Biochemist: The target is an EAL domain-containing protein from Escherichia coli.

Target sequence: MQKNHYLKNSYLILNQCQNFFLKNNTFCSLNVDEEMAHILISESSLLSLLKSIPFLWLEINEMAIRKKPRQSFAIQKLSEVCRLMMDDFGTGNTSFSALRSEIFSAVKIDKKLLWHHTTDKNDLLCIVTQLRMLCPIVIAEGVETPNYKKEAIRAGAYGLQGWLFPGCYFDNLEHISVA

Starting minibinder: MSPIKAKYYADEELGILAKIFEAPDGRKFLNALIDTKDEEKAKEVIEKFAKKKGLKIEIRKAIPLGDIYLVLSRIIQ

A model of the two together, with the target as the first chain:
């Protein structure tokens, strides 16, 4: 009930911001937990609304899908209608099975990973390149300076998030600037 | 620049996802994601994988990525 209401409100806000994202060829993401995923696939009106918002990606905690078959089905179903992003890579919740599932279109590397490896430019390139063998799109979080932007783009990141980029900010919504 | 041709391998028992490729200058590499938090274990796993493939490697770097490691190595034989 509470999460159903939250999802409907998020869609309303996204419809109001649609012109911004389409005009700027940018994306946003919404954090979705296990219960939200189940609600989305169970209610045809919410699923139809999701299909109508092509600039919306769903961010999913990789741990939420490892051991719960029902949740894996929900995630697989969602992957058929929108882009899914694995969240929090590099924070200690990485799974080989989730990375290899091919249901994720993108992986978001944590800001600490970006910040730690920008001083060794070859390290960041190797990290992004290897991740792209599993998920074709890498999003760099924590892009707070032009130097971080430059190094993330050089490493092959597709999208960027951080203070450097203005955009819509809503509860659990994040703006993705295309690199 | 032409696409780099790479061969990809998975060994679930070892917990490794490996990429073997050749750089434009002819050097060959084995880079791998390894399912461990332990740097020394990660090095052991990539060496075991290399041995199974009949490859001799020189480990260049081990980079922690949360609960896994990225190990960069050069194939020397």
């Amino acid at each position: 009930m509470q999460k159903n209401h939250y999802l409907k409100n998020s869609y309303l806000i996204l419809n109001q911001c649609q012109n911004f994202f389409l005009k700027n060829n940018t994306f946003c993401s919404l954090n979705v937990d296990e219960e939200m995923a189940h609600i989305l696939i169970s209610e045809s009106s919410l699923l139809s609304l999701l299909k109508s918002i092509p600039f919306l990606w769903l961010e999913i905690n990789e741990m939420a899908i490892r051991k719960k078959p029902r949740q894996s089905f929900a995630i697989q179903k969602l992957s058929e209608v929108c882009r899914l992003m694995m969240d929090d890579f590099g924070t200690g919740n990485t799974s080989f099975s989730a990375l290899r599932s091919e249901i994720f279109s993108a992986v978001k590397i944590d800001k600490k990973l970006l910040w730690h490896h920008t001083t060794d430019k070859n390290d960041l390139l190797c990290i992004v390149t290897q991740l792209r063998m599993l998920c074709p799109i890498v999003i760099a979080e924590g892009v707070e300076t032009p130097n971080y932007k430059k190094e993330a783009i050089r490493a092959g990141a597709y999208g960027l998030q951080g203070w450097l980029f203005p955009g819509c900010y809503f509860d659990n919504l994040e703006h993705i600037s295309v690199a | 620049m032409s696409p780099i041709k790479a061969k990809y391998y998975a060994d679930e028992e070892l917990g490794i996802l490996a990429k073997i490729f050749e750089a434009p200058d002819g050097r060959k590499f084995l880079n791998a994601l390894i399912d461990t938090k332990d740097e020394e274990k990660a090095k052991e796993v990539i060496e075991k994988f290399a041995k199974k493939k009949g490859l001799k490697i020189e480990i260049r770097k081990a980079i922690p990525l949360g609960d896994i490691y990225l190990v960069l190595s050069r194939i020397i034989q």

Structural biologist: Every structure and outcome here is a computed prediction, with no experiment to confirm it.

Biochemist: The first trial puts p.Leu33Glu in the binder's third strand and p.Ile68Val in a loop. What happens?

Structural biologist: The pair is expected to hurt badly. Binder Leu33 rests against target Gln130 and Leu134, and Ile68 against target Phe89 and Phe96, but the variant cannot be placed reliably. A charge beside greasy residues and a shorter loop side chain could each be responsible. The starting design remains the incumbent.

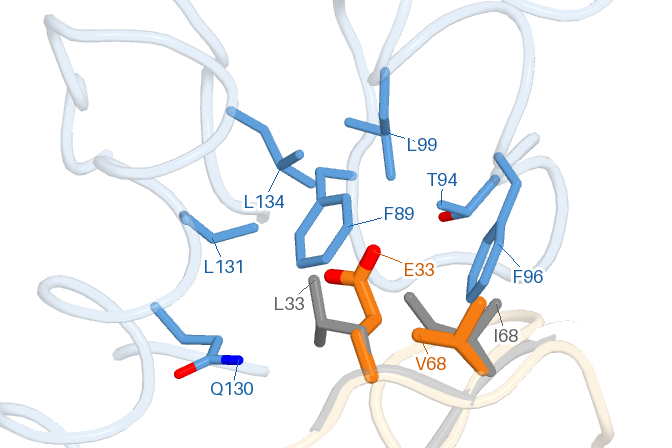
Mutations p.Leu33Glu and p.Ile68Val on the earlier pose near target Phe89, Phe96, Gln130 and Leu134, with old side chains gray, new ones orange and target residues blue. Dashes in these pictures mark polar contacts in a single prediction; a bond that most other predictions lack is treated as absent in the text.

Biochemist: What about p.Ala32Asn alone, in strand three?

Structural biologist: It is expected to hurt a great deal. Binder Ala32 only grazes target Gln130, yet with asparagine the binding arrangement becomes uncertain. So slight a contact doesn't explain the result.

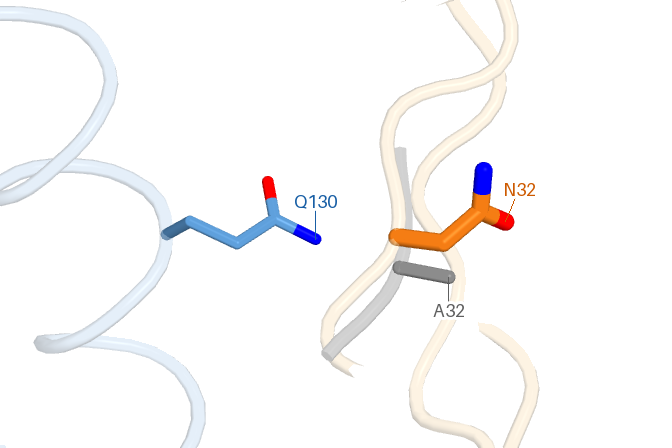
Mutation p.Ala32Asn beside target Gln130.

Biochemist: And p.Leu33Ile, in the same strand?

Structural biologist: That is expected to hurt too, though less severely. No dependable placement emerges to replace leucine's fit against target Gln130 and Leu134. Isoleucine is equally greasy but branches closer to the backbone, so I infer that shape matters here.

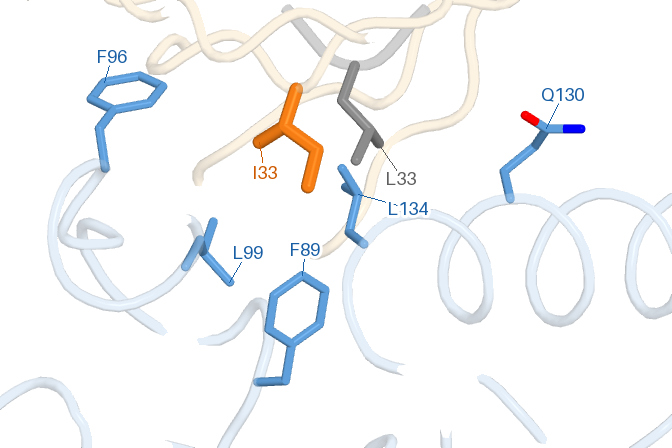
Mutation p.Leu33Ile near target Phe96, Gln130 and Leu134.

Biochemist: How does p.Leu17Tyr fare, in strand two?

Structural biologist: It should make little difference. The binder's tyrosine keeps leucine's contact with target Leu134, reaches Phe96, and both touches and hydrogen-bonds to Arg100. Those additions bring no predicted advantage, so the incumbent keeps leucine.

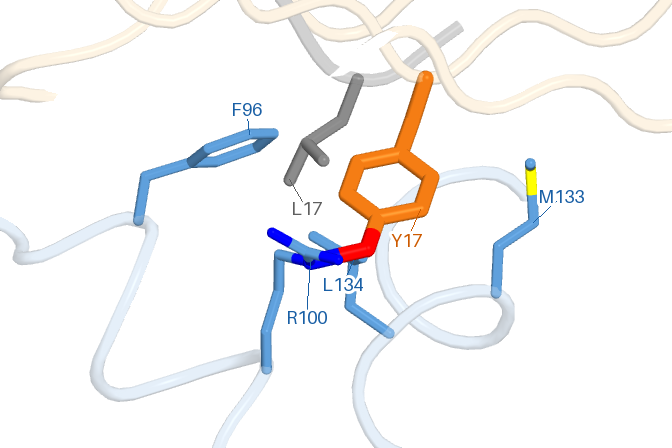
Mutation p.Leu17Tyr with target Phe96, Arg100 and Leu134.

Biochemist: Next comes p.Lys61Glu, in strand four, with p.Ile68Ala.

Structural biologist: Together they are expected to hurt greatly. Binder Lys61 forms salt bridges with target Asp120 and Asp123, which glutamate would probably repel. Alanine removes most of the side chain that meets target Phe89 and Phe96. The variant finds no trustworthy position, and the two effects can't be separated.

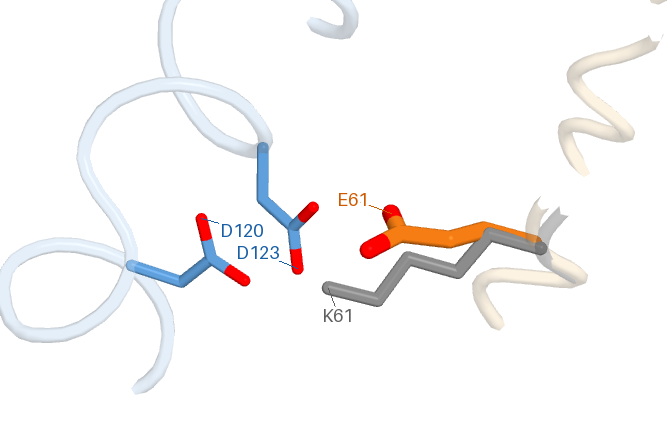
Mutation p.Lys61Glu on the earlier pose, facing target Asp120 and Asp123.

Biochemist: Suppose p.Leu17Tyr returns, alongside p.Leu33Asp and, in strand five, p.Leu72Trp?

Structural biologist: This trial is expected to hurt. The original binder leucines cover target Leu134, Gln130 and Cys126, and the variant's placement is unclear. Tyr17 is neutral alone, so suspicion falls on the charge of Asp33 or the bulk of Trp72, though neither is isolated.

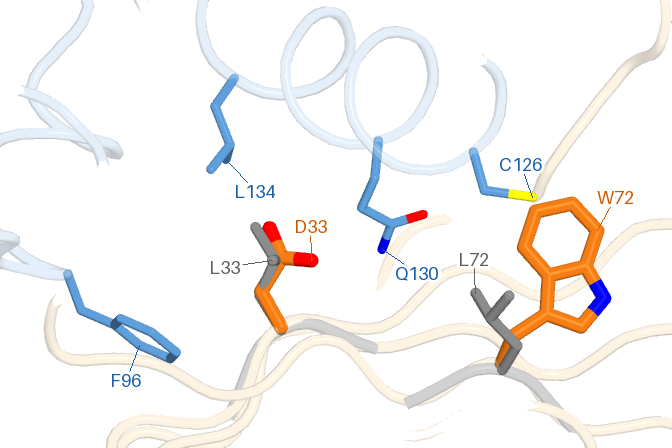
Mutations p.Leu72Trp and p.Leu33Asp on the earlier pose near target Cys126, Gln130 and Leu134.

Biochemist: What does p.Gly66His do in the binder's loop?

Structural biologist: It is expected to help, and becomes the incumbent. Glycine merely brushes target Gly90, Thr91 and Gly92. Histidine lies against Gly90, Thr91, Asp110, Lys112 and Leu113, and hydrogen-bonds to Asp110, so a polar ring seems to suit this partly charged patch. Binder Glu12 also gains hydrogen bonds to target Ser95 and Ser97, and the backbone of binder Pro64 gains one to target His117, while binder Leu65 leaves target Phe89.

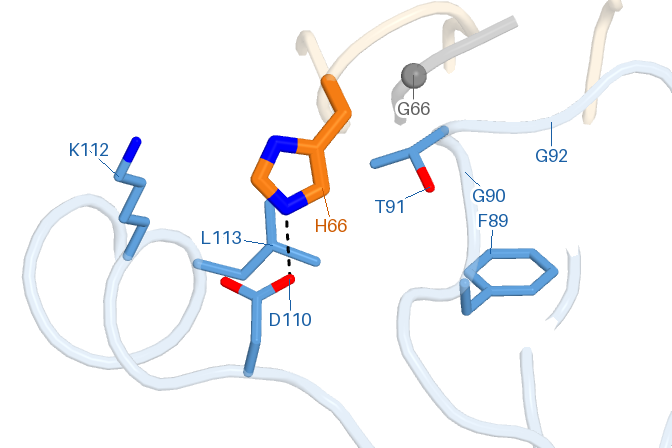
Mutation p.Gly66His among target Gly90, Thr91, Asp110, Lys112 and Leu113.

Biochemist: Building on that, what of p.Phe29Tyr in strand three with p.Ile68Phe?

Structural biologist: They are expected to help, and both join the incumbent. Binder Phe29 has no consistent target contact, whereas tyrosine, with its added hydroxyl, hydrogen-bonds to target Asn122 and also meets Cys126. Binder Phe68 keeps target Gly90 and Phe96 and trades Phe89 for Leu99, plausible company for an aromatic ring.

The binder also shifts. Its Ile4 reaches target Arg132 and its Tyr8 bonds to target Arg100, while its Glu12 loses both serine bonds and its Lys61 loses the bridge to target Asp120. Neither mutation can take sole credit.

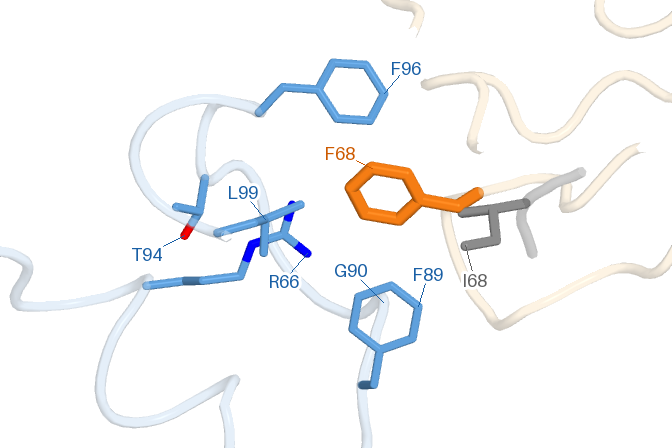
Mutation p.Ile68Phe near target Phe89, Gly90, Phe96 and Leu99.

Biochemist: And the strand mutations p.Leu17Ala, p.Asn31Gln and p.Leu33Ser?

Structural biologist: Expect them to hurt severely. In the incumbent, binder Leu17 meets target Phe96 and Met133, Asn31 meets Cys126, and Leu33 spans Phe89, Phe96, Gln130 and Leu134. The variant has no reliable placement. Shrinking both leucines probably strips hydrophobic cover, though the longer Gln31 may contribute.

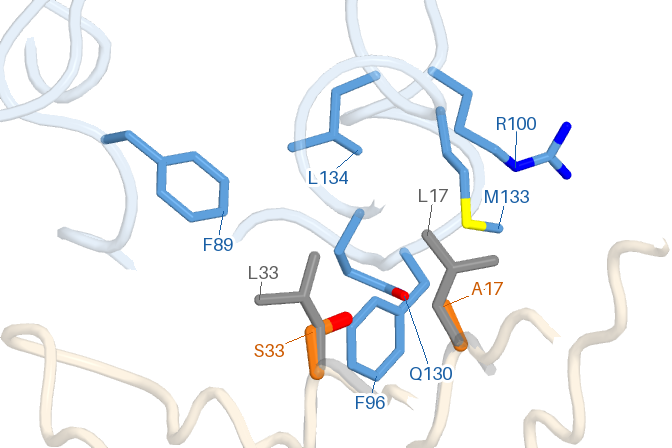
Mutations p.Leu17Ala and p.Leu33Ser on the earlier pose near target Phe96, Gln130, Met133 and Leu134.

Biochemist: What happens with p.Phe21Gln, in strand two?

Structural biologist: It is expected to hurt. The binder's ring lies across Leu125, Cys126 and Thr129 of a target helix, while glutamine only skims Met133. Binder Tyr8, Asp25 and Arg60 also lose their links to target Arg100, Lys121 and Asp120, respectively. The cost may come from those wider losses as much as from the ring.

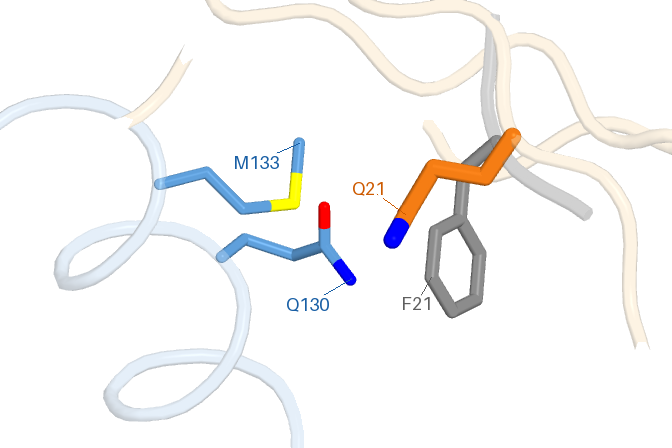
Mutation p.Phe21Gln in the new pose, near target Gln130 and Met133.

Biochemist: How about the loop mutation p.Ile4Pro with p.Lys61Glu?

Structural biologist: That combination is expected to hurt heavily. Binder Ile4 touches target Arg132, and Lys61 hydrogen-bonds to target His117 and pairs with Asp123. The variant cannot be positioned with confidence. Charge repulsion is again plausible, but proline's backbone constraint could matter too.

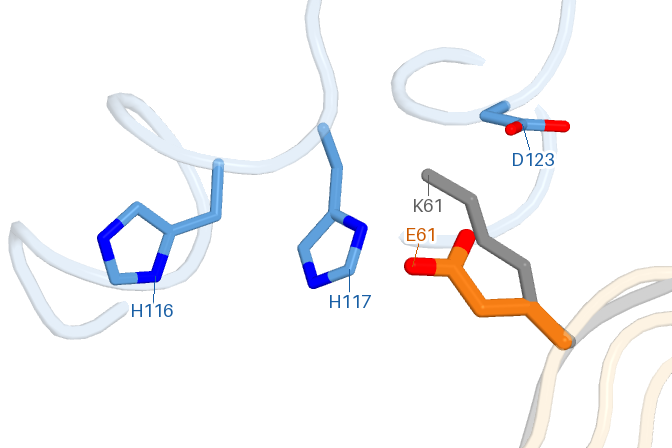
Mutation p.Lys61Glu on the earlier pose beside target His117 and Asp123.

Biochemist: Now p.Ala32Asn, p.Leu33Phe and p.His66Gly, which restores the loop's glycine?

Structural biologist: These are expected to help, and all three enter the incumbent. Binder Phe33 keeps target Phe96, Gln130 and Leu134, gives up Phe89 and adds Leu99 and Leu131, so the larger ring appears to suit this hydrophobic patch. Gly66 gives up histidine's current hydrogen bond to target Asp88 and its contacts with Gly90 and Thr91.

Meanwhile, binder Leu65 and Asp67 form backbone-to-backbone hydrogen bonds with target Thr94, perhaps eased by glycine's flexibility, and binder Asn31 gains a backbone hydrogen bond with target Gln130. Binder Ile4 and Tyr8 lose their target arginines. Asn32 still only grazes target Gln130, and the contacts don't show why it is tolerated now. No single mutation can be credited.

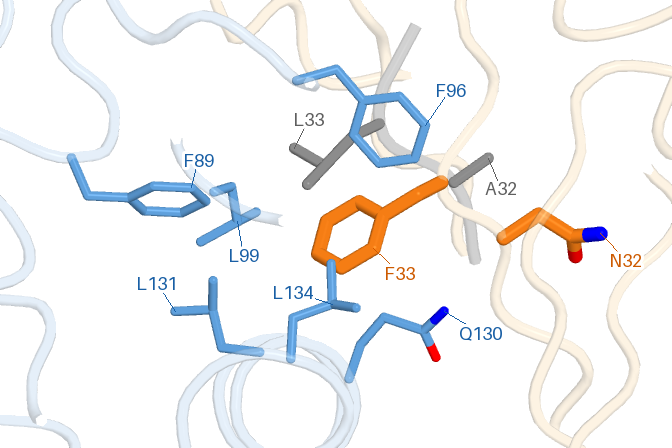
Mutations p.Leu33Phe and p.Ala32Asn near target Phe96, Leu99, Gln130, Leu131 and Leu134.

Biochemist: What follows from p.Ala23Trp in strand two, with p.Asp35Lys and p.Phe68Met in loops?

Structural biologist: They are expected to hurt sharply. Binder Ala23 brushes target Asn122 and Leu125, but tryptophan finds no lasting partner. Lys35 retains target Phe96 and adds a hydrogen bond to Thr94's backbone. Met68 keeps target Thr94 and Phe96 but swaps Ser95 and Leu99 for Phe89 and Gly90. The binder shifts, its Leu17 losing target Gln130 and Met133 and its Lys19 losing Thr129. Those losses probably outweigh the new bond.

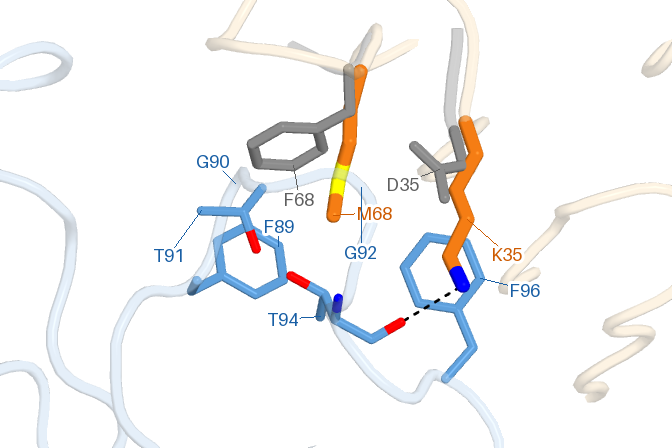
Mutations p.Phe68Met and p.Asp35Lys in the new pose, near target Phe89, Gly90, Thr94 and Phe96.

Biochemist: And p.Arg27Met and p.Tyr29Ser in strand three, with p.Gly66Leu?

Structural biologist: Here too the mutations are expected to hurt a lot, leaving no credible placement. Binder Arg27 hardly reaches target Asn122, but Tyr29 bonds to it and covers Cys126, a span serine is probably too short for. Leucine at 66 might also disturb the loop beside target Gly92, Asn93 and Thr94. The blame can't be divided.

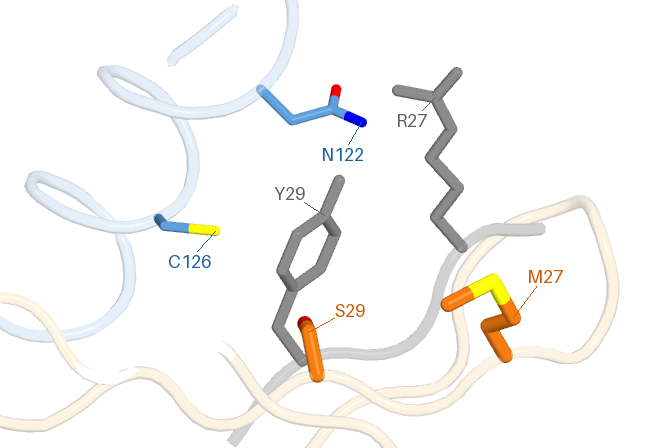
Mutations p.Tyr29Ser and p.Arg27Met on the earlier pose near target Asn122 and Cys126.

Biochemist: What if p.Phe21Gln comes with p.Arg27Glu?

Structural biologist: Essentially no change is expected, and the incumbent stands. Binder Gln21 keeps target Thr129 but loses Leu125 and Cys126, while Glu27, like arginine, just skims target Asn122. Binder Leu65 gains a backbone hydrogen bond with target Asn93. Since p.Phe21Gln is costly alone in an earlier design, the ring's value seems to depend on context.

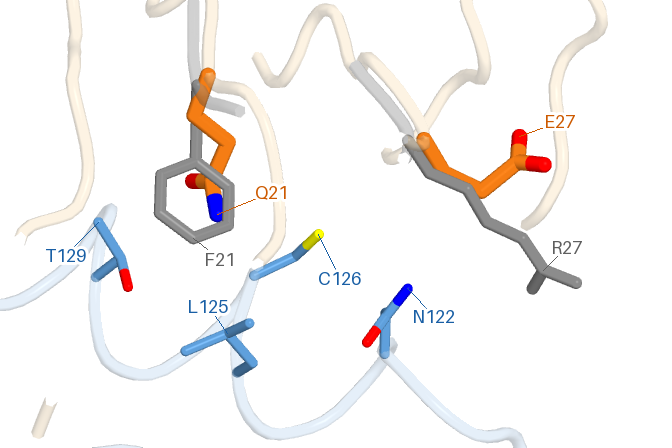
Mutations p.Phe21Gln and p.Arg27Glu near target Asn122, Leu125, Cys126 and Thr129.

Biochemist: How do p.Lys19Glu in strand two and p.Ile63Val in strand four fare?

Structural biologist: The pair is expected to hurt greatly. Binder Glu19 keeps target Thr129 and hydrogen-bonds to Gln130's backbone, but loses Met133. Binder Ile63 sits against target His117 and Ile127, whereas the shorter valine only grazes Leu113 and His117. Binder Asn31 and Leu65 lose their backbone bonds with target Gln130 and Thr94, and binder Phe33 loses target Leu131. The fit seems to loosen broadly, through either mutation or both.

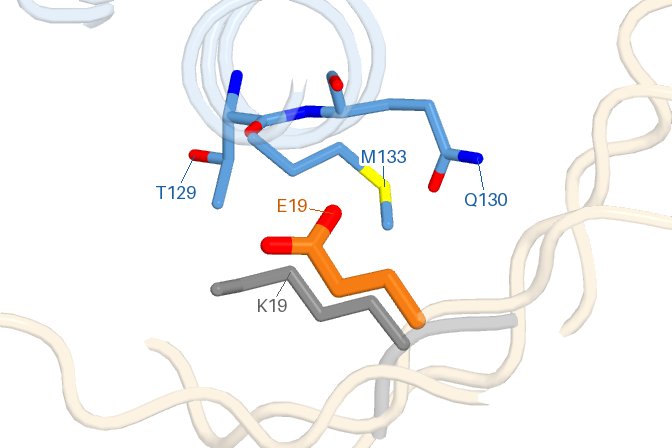
Mutation p.Lys19Glu with target Thr129, Gln130 and Met133.

Biochemist: Which design is best overall?

Structural biologist: The incumbent from the twelfth trial, carrying p.Phe29Tyr, p.Ala32Asn, p.Leu33Phe and p.Ile68Phe, with Gly66 restored. It is predicted to be far better than the start, with a confidently modelled interface.

Final sequence: MSPIKAKYYADEELGILAKIFEAPDGRKYLNNFIDTKDEEKAKEVIEKFAKKKGLKIEIRKAIPLGDFYLVLSRIIQ

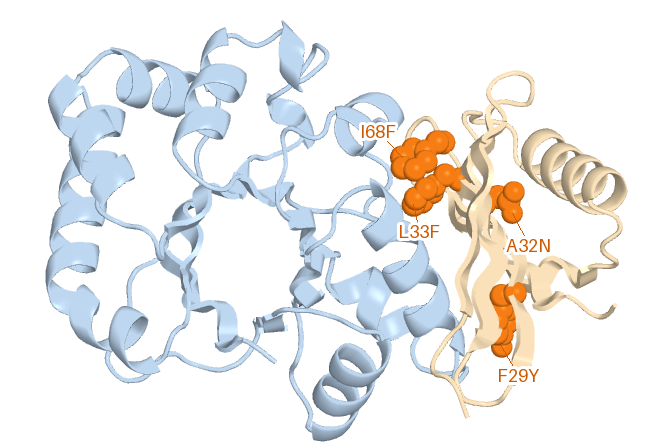
The final complex, with the target pale blue, the binder pale orange and side chains that differ from the start as orange spheres.

Biochemist: So what does this target want from a binder?

Structural biologist: The predictions favor large hydrophobic side chains over target Phe96, Leu99, Leu131 and Leu134, supplied by binder Phe33 and Phe68. Binder Leu17, Ile63, Leu70 and Leu72 extend that cover across target Met133, Ile127 and Cys126.

At the polar edge, they favor binder Tyr29 bonding to target Asn122, and positive Arg60 and Lys61 facing target Asp120 and Asp123. Backbone hydrogen bonds tie binder Leu17 and Asn31 to target Gln130, and binder Leu65 and Asp67 to target Thr94. Position 66 can use histidine or glycine, depending on its surroundings.

They disfavor isoleucine at binder position 33. With less certainty, because these mutations come in combinations, they also disfavor acidic or small polar residues at 33, glutamate at 61, and smaller side chains at 17, 29, 63 and 68. An added hydrogen bond alone is not enough to predict tighter binding, especially when established contacts are lost with it.